# A nanobody on the strands and loops of HisH

The nanobody covers a patch of β-strands and adjoining loops on HisH, a subunit of imidazole glycerol phosphate synthase from *Cyanidium caldarium*. This surface offers aromatic side chains, accessible backbone and scattered charges.

Target sequence: MKNIGIINCGMGNLHSVSNAISNIGFNPVIINASKDLVSFACSALVLPGVGSFDLAIDRLEKKNLIEPVKLWIQEDRPFVGICLGLQLLFEGSDEGSKPGLKIFNGYVSQFKHSLVKKVPHMGWNKLYFNRFNTIDNLVPHYFHYDLQPWAYFVHSYYIEPKDCYTFNTTSLTFYGKQKIVSSISYNNILATQFHPEKSGLFGLFILKRFLSSY

Starting nanobody sequence: EVQLVESGGGLVQAGGSLRLFCAASGFTFSSHFMAWLRQAPGKRREWVANINTGGGTRYADSVKDRFTISRDNAKNTVSLQMNSLKPEDTAIYFCATEIWFTSREFYTDYWGQGTQVTVSS

Folding the sequences together gives this model.
């Protein structure tokens, strides 16, 4: 049974993420310091989170986890970002003033009321996939069974990648008139704006397919 | 401004061939997946073929082995070679950028005005 490290940035629903990881056949372990990555011999990392961008960065700094997480990604080791964990991979956010992890170019923006009627974006919504990206390989059976993939969203900010081309974008979602990048994949990174741990069998399937590939 | 301009349509006998062209401008062509769509009279627009940035291709079952999509990044063009044409291939054919799929729907940011292909029996 492989150990999956769940980074504790003091934010997010660690219990739900841990339960999802257990339910799909892996052993969830909580990462509070860089030594935990070594001592647990983690095969993958999960960066969960909801809430404040700046507080999450500050908590990672105080735990000395910023550089170890960046190094993990530089070494192309399996990594999952969930909701705030997706947003932290970018340069920064309208929500705060601290820089993100800067793994990807782009910025996290607040929803514009000219494009959406209600903030936060909360609830179930559709996913649109690109067949040539990694996530398309994760969800091919939904097209065979004529199932509509839906996922659970709860967020007030969304990513705007600097490069608008789709080879890092694996799914899109529409909320009001706003087009949202709802998931990305790059090398051994999977990151979602939605919560796969709260998205039923689809969300569990995505996590299982990704984590089992390594 | 993104522009996709299709050409090469016309009237052809069943069993014949046509080659469609799409001239693209207003974006970095070599960094985009491209596609062909078609819409027959009274029917919904349907996906025909895709080509990725490295030249990998996918086709709808109804046209597989008869149609070939290709691209020329130096000329910013996409082509659709259509062989063994059937009357049911009669449609307006559209060039499009990236196609995003859900189970019964698709989305694309840009598509052209289309070119008519008519296959007579």

Numbering is sequential along each chain and follows no antibody scheme. All structures here are computed, and every statement about binding is a prediction from a modeled interface, not a measurement.

At the start, the binder's CDR3 loop lies over target Tyr128 and Phe129, CDR2 meets target Arg131 and Phe132, and CDR1 reaches target Tyr165. Each mutant is made from the baseline, the best binder design so far.

## Polar contacts of the CDR loops

The first mutant changes Glu98 to Ser, Thr102 to Gln and Asp109 to Gln, and its predicted effect on binding is negative. In the baseline, Glu98 and Thr102 hydrogen-bond to target Thr166 and Gln148, respectively, and Asp109 forms a salt bridge with target Lys179. Neutral glutamine cannot keep that ion pair, but the mutant has no reliable modeled placement, so the cause is uncertain.

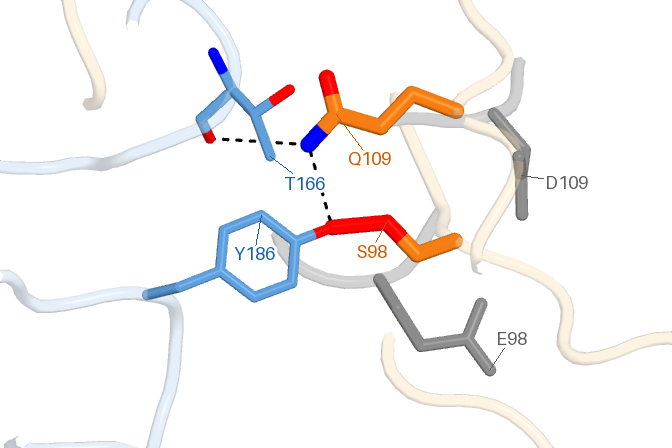
Asp109 to Gln and Glu98 to Ser near target Thr166 and Tyr186, with the old binder laid onto the new pose, old side chains gray, new ones orange and target residues blue. Only one of the repeated predictions is pictured each time, with dashes for its possible hydrogen bonds; only those that persist from model to model count as bonds in the text.

The mutant with Ser31 to Asp, Arg58 to Asp and Arg104 to Lys is predicted to bind better and becomes the baseline. Position 31 still rests against target Tyr165. Asp58 makes a salt bridge with target Arg131, where two arginines previously lay together. Position 104 gives up its salt bridge to target Asp146, while binder Ser103 gains a backbone hydrogen bond to target Gln148. Replacing like charges with opposite ones plausibly helps, although no substitution is tested alone.

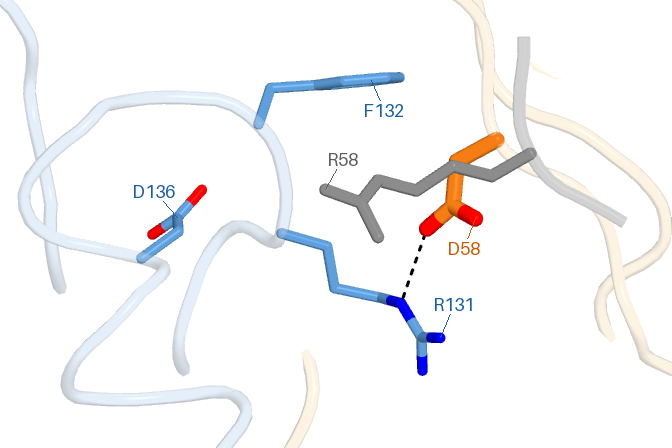
Arg58 to Asp beside target Arg131, Phe132 and Asp136.

Changing His32 to Tyr, Asp58 to Arg and Lys104 to Arg leaves a far weaker predicted binder. His32 and Lys104 only graze the target in the baseline, whereas Asp58 pairs with target Arg131. Restoring a positive charge there may hurt, but the mutant settles into no trustworthy pose, and the bulkier Tyr32 could also contribute.

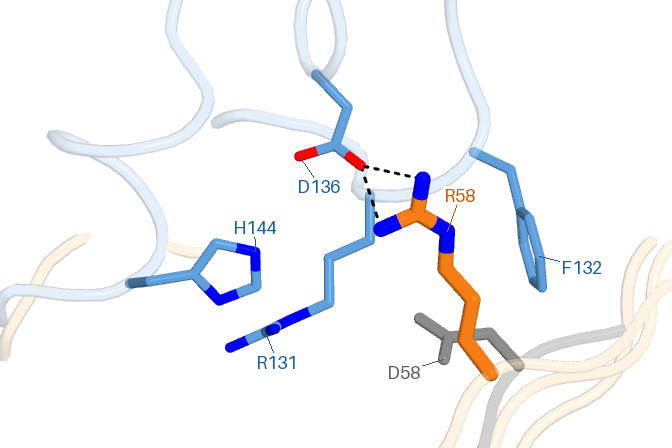
Asp58 to Arg beside target Arg131, Phe132, Asp136 and His144.

After Asp58 to Arg, Phe101 to Leu and Lys104 to Arg, the nanobody is expected to bind far more loosely. Besides the acidic partner of target Arg131, it loses the Phe101 ring that lies against target Arg131 and Phe143. Leucine may fill that space poorly, though the placement is too uncertain to show this.

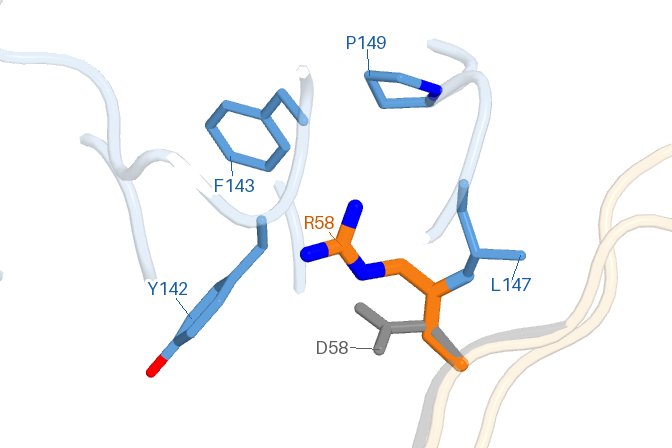
Asp58 to Arg, with the old binder laid onto the new pose, near target Tyr142, Phe143, Leu147 and Pro149.

## CDR3 along the strands

Ser103 to Gly produces tighter predicted binding and is carried forward. Serine's hydrogen bonds to target Gln148 give way to a backbone-to-backbone bond with target Leu147. Binder Thr102 gains a hydrogen bond to the backbone of target Leu127, although binder Glu105 loses contact with target Tyr128. Glycine's small size and conformational freedom probably let the loop fit the target's main chain more closely.

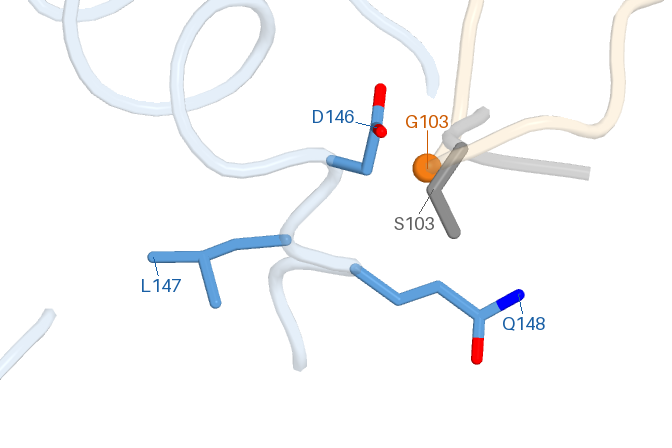
Ser103 to Gly beside target Asp146, Leu147 and Gln148.

For Asn50 to Leu with Trp100 to Thr, the computed binding outlook is strongly negative. In the baseline, Asn50 touches target Phe132, and Trp100 spreads across target Tyr128, Phe129, Asn130, Thr169, Ser171 and Leu172. Threonine is presumably too small to cover that surface, but no dependable pose emerges to separate the two effects.

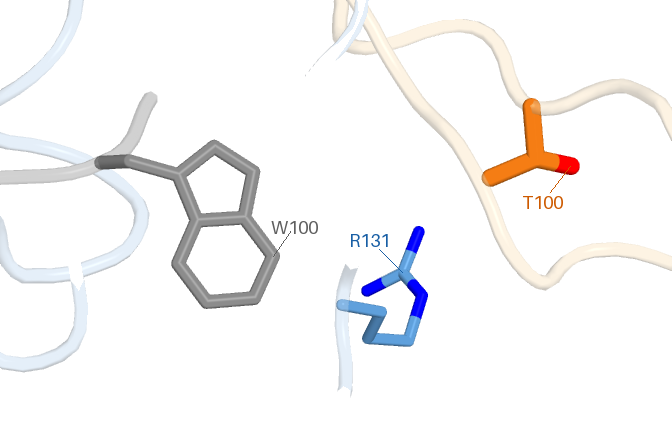
Trp100 to Thr, with the old binder laid onto the new pose, near target Arg131.

The Phe106 to Thr mutant is predicted to bind far worse. Either side chain merely brushes target Tyr128. Elsewhere, binder Asp58 leaves target Phe132 while some new packing appears, so the contacts do not explain so large a loss. The phenyl ring may support the shape of CDR3.

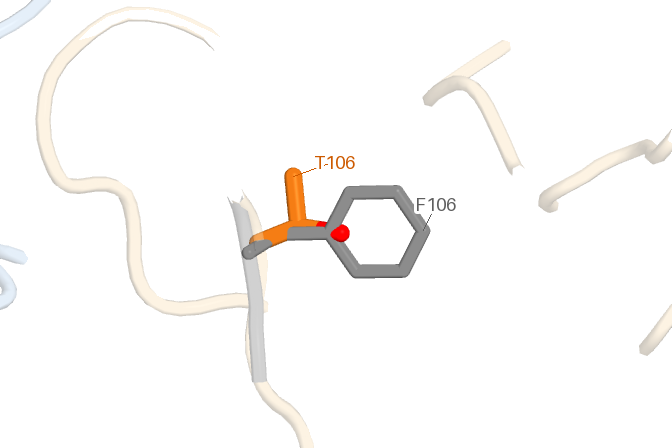
Phe106 to Thr, with no target residue close enough to be drawn.

Changing Asn50 to Phe and Phe101 to Tyr leaves a weaker predicted binder. Phe50 reaches target Arg131 as well as Phe132. Tyr101 keeps the backbone hydrogen bond with target Phe129 but trades target Phe143 for Tyr145, which binder Trp47 now also engages. The added hydroxyl may suit the site poorly, or the ring at position 50 may be too bulky.

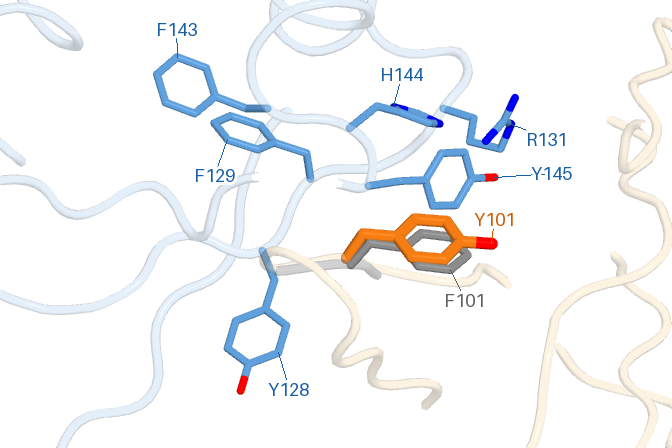
Phe101 to Tyr among target Tyr128, Phe129, Arg131, Phe143, His144 and Tyr145.

After Trp100 to Met alone, the nanobody is expected to bind far more loosely. Methionine keeps most of tryptophan's neighbors but loses target Ser171, and binder Phe33 and Asn52 part from target Phe132. A slim, flexible chain apparently cannot replace the broad, rigid indole, even when it touches similar residues.

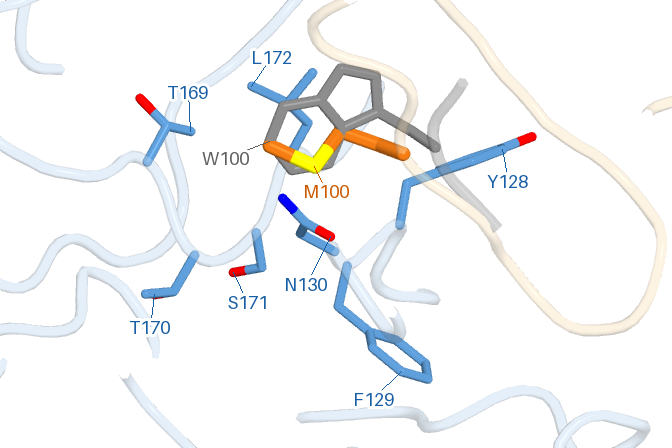
Trp100 to Met against target Tyr128 through Asn130 and Thr169 through Leu172.

## The target's loops and the interface rim

Asn50 to Met with Gly56 to Glu produces tighter predicted binding, and both enter the baseline. Met50 retains target Phe132 and adds contact with target Arg131. Glu56 lies against target Phe132, which glycine hardly reaches. Fuller enclosure of this aromatic ring is a plausible reason, though the credit cannot be divided.

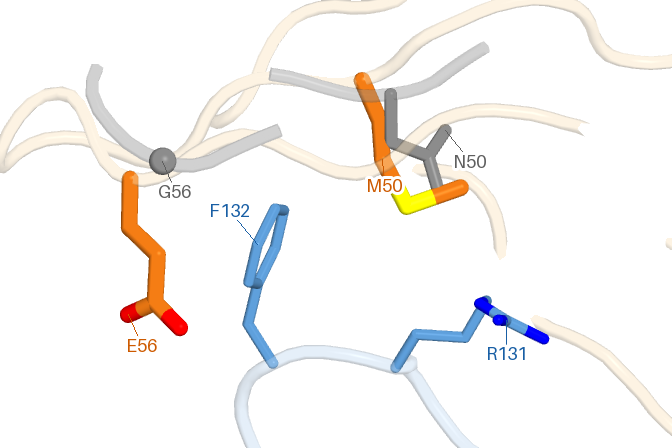
Asn50 to Met and Gly56 to Glu beside target Arg131 and Phe132.

For Gly103 to Asn, the computed binding outlook is negative. Asparagine hydrogen-bonds to target Asp146 and Gln148, but the backbone bond with target Leu147 disappears. So do the bond from binder Thr102 to target Leu127 and the contact of binder Trp100 with target Ser171. As with serine, polar contacts here seem worth less than the main-chain fit that glycine allows.

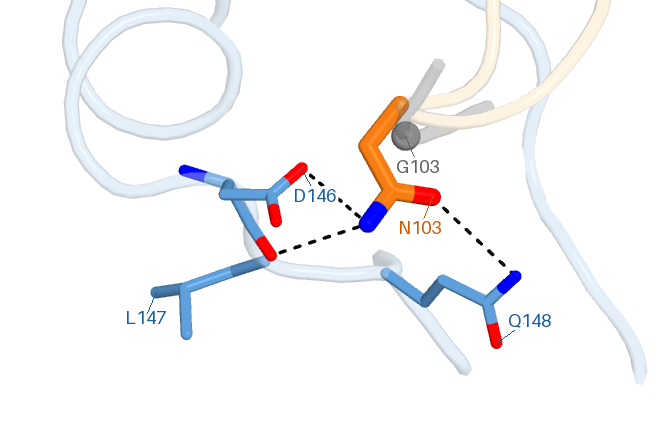
Gly103 to Asn beside target Asp146, Leu147 and Gln148.

The mutant with Met50 to Arg, Glu56 to Tyr and Trp100 to Phe is predicted to bind far worse. Arg50 hydrogen-bonds to the backbone of target Arg131, Tyr56 extends to target Asn133 and Ile135, and Phe100 touches the same residues as tryptophan. However, binder Asp58 loses its salt bridge to target Arg131. That loss, the added positive charge or the smaller ring could each outweigh the new contacts.

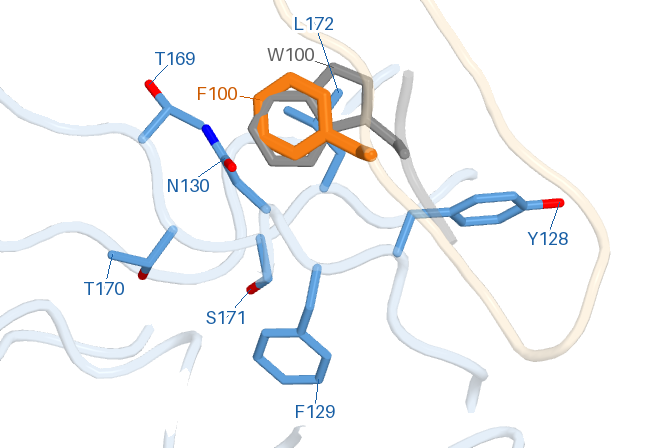
Trp100 to Phe against target Tyr128 through Asn130 and Thr169 through Leu172.

Changing Asp58 to Gly and Asp109 to Tyr leaves a far weaker predicted binder. The salt bridges to target Arg131 and Lys179 vanish, and the nanobody adopts a different pose. Gly58 now grazes target Asp163, and Tyr109 lies against target Asn130, Phe167 and Thr169. The shift suggests that the ion pairs help orient the binder.

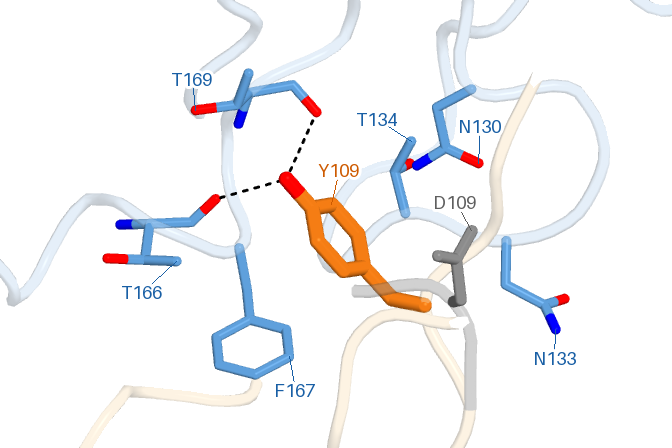
Asp109 to Tyr, with the old binder laid onto the new pose, near target Asn130, Asn133, Thr166, Phe167 and Thr169.

After His32 to Asp and Glu56 to Gly, the nanobody is expected to bind far more loosely. Position 32 loses its faint contact with target Tyr165, and Gly56 hardly reaches target Phe132. Binder Asp58 also leaves that ring, and binder Ile99 loses a backbone hydrogen bond to target Asn130. Uncovering the ring may be costly, but so may the new charge at position 32.

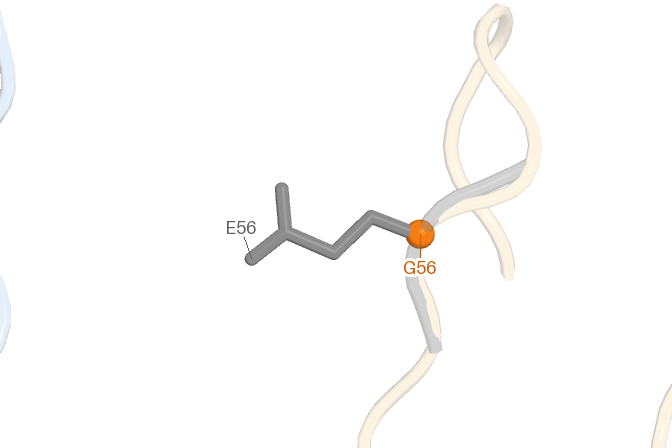
Glu56 to Gly, with the old binder laid onto the new pose and no target residue close enough to be drawn.

## The whole interface

The best design of the series combines Ser31 to Asp, Asn50 to Met, Gly56 to Glu, Arg58 to Asp, Ser103 to Gly and Arg104 to Lys. It is predicted to bind far better than the start, and its interface is modeled with moderate confidence.

Final sequence: EVQLVESGGGLVQAGGSLRLFCAASGFTFSDHFMAWLRQAPGKRREWVAMINTGGETDYADSVKDRFTISRDNAKNTVSLQMNSLKPEDTAIYFCATEIWFTGKEFYTDYWGQGTQVTVSS

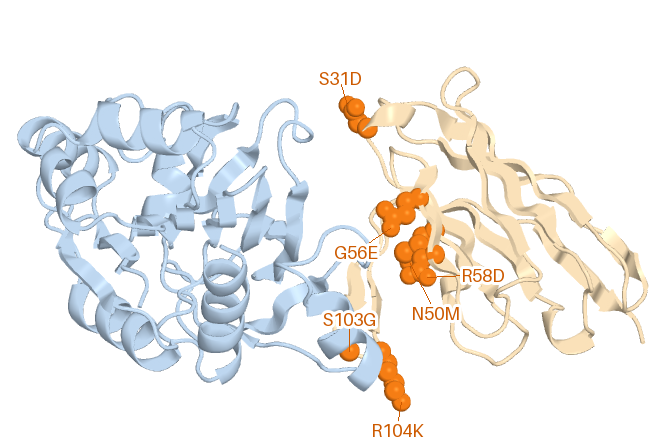
The final complex, with the target pale blue, the binder pale orange and side chains that differ from the start as orange spheres.

On this surface, the predictions favor a broad aromatic side chain, tryptophan, at binder position 100 and glycine at 103. They also favor keeping Phe106, despite its slight contact. Single substitutions support each of these choices.

Combined substitutions point less directly to phenylalanine at 101, to Met50 and Glu56 around target Phe132, and to acidic residues at 58 and 109 opposite target Arg131 and Lys179. The predictions argue against shrinking the CDR3 aromatics, placing positive charge beside target Arg131, or adding side-chain contacts at the expense of backbone fit.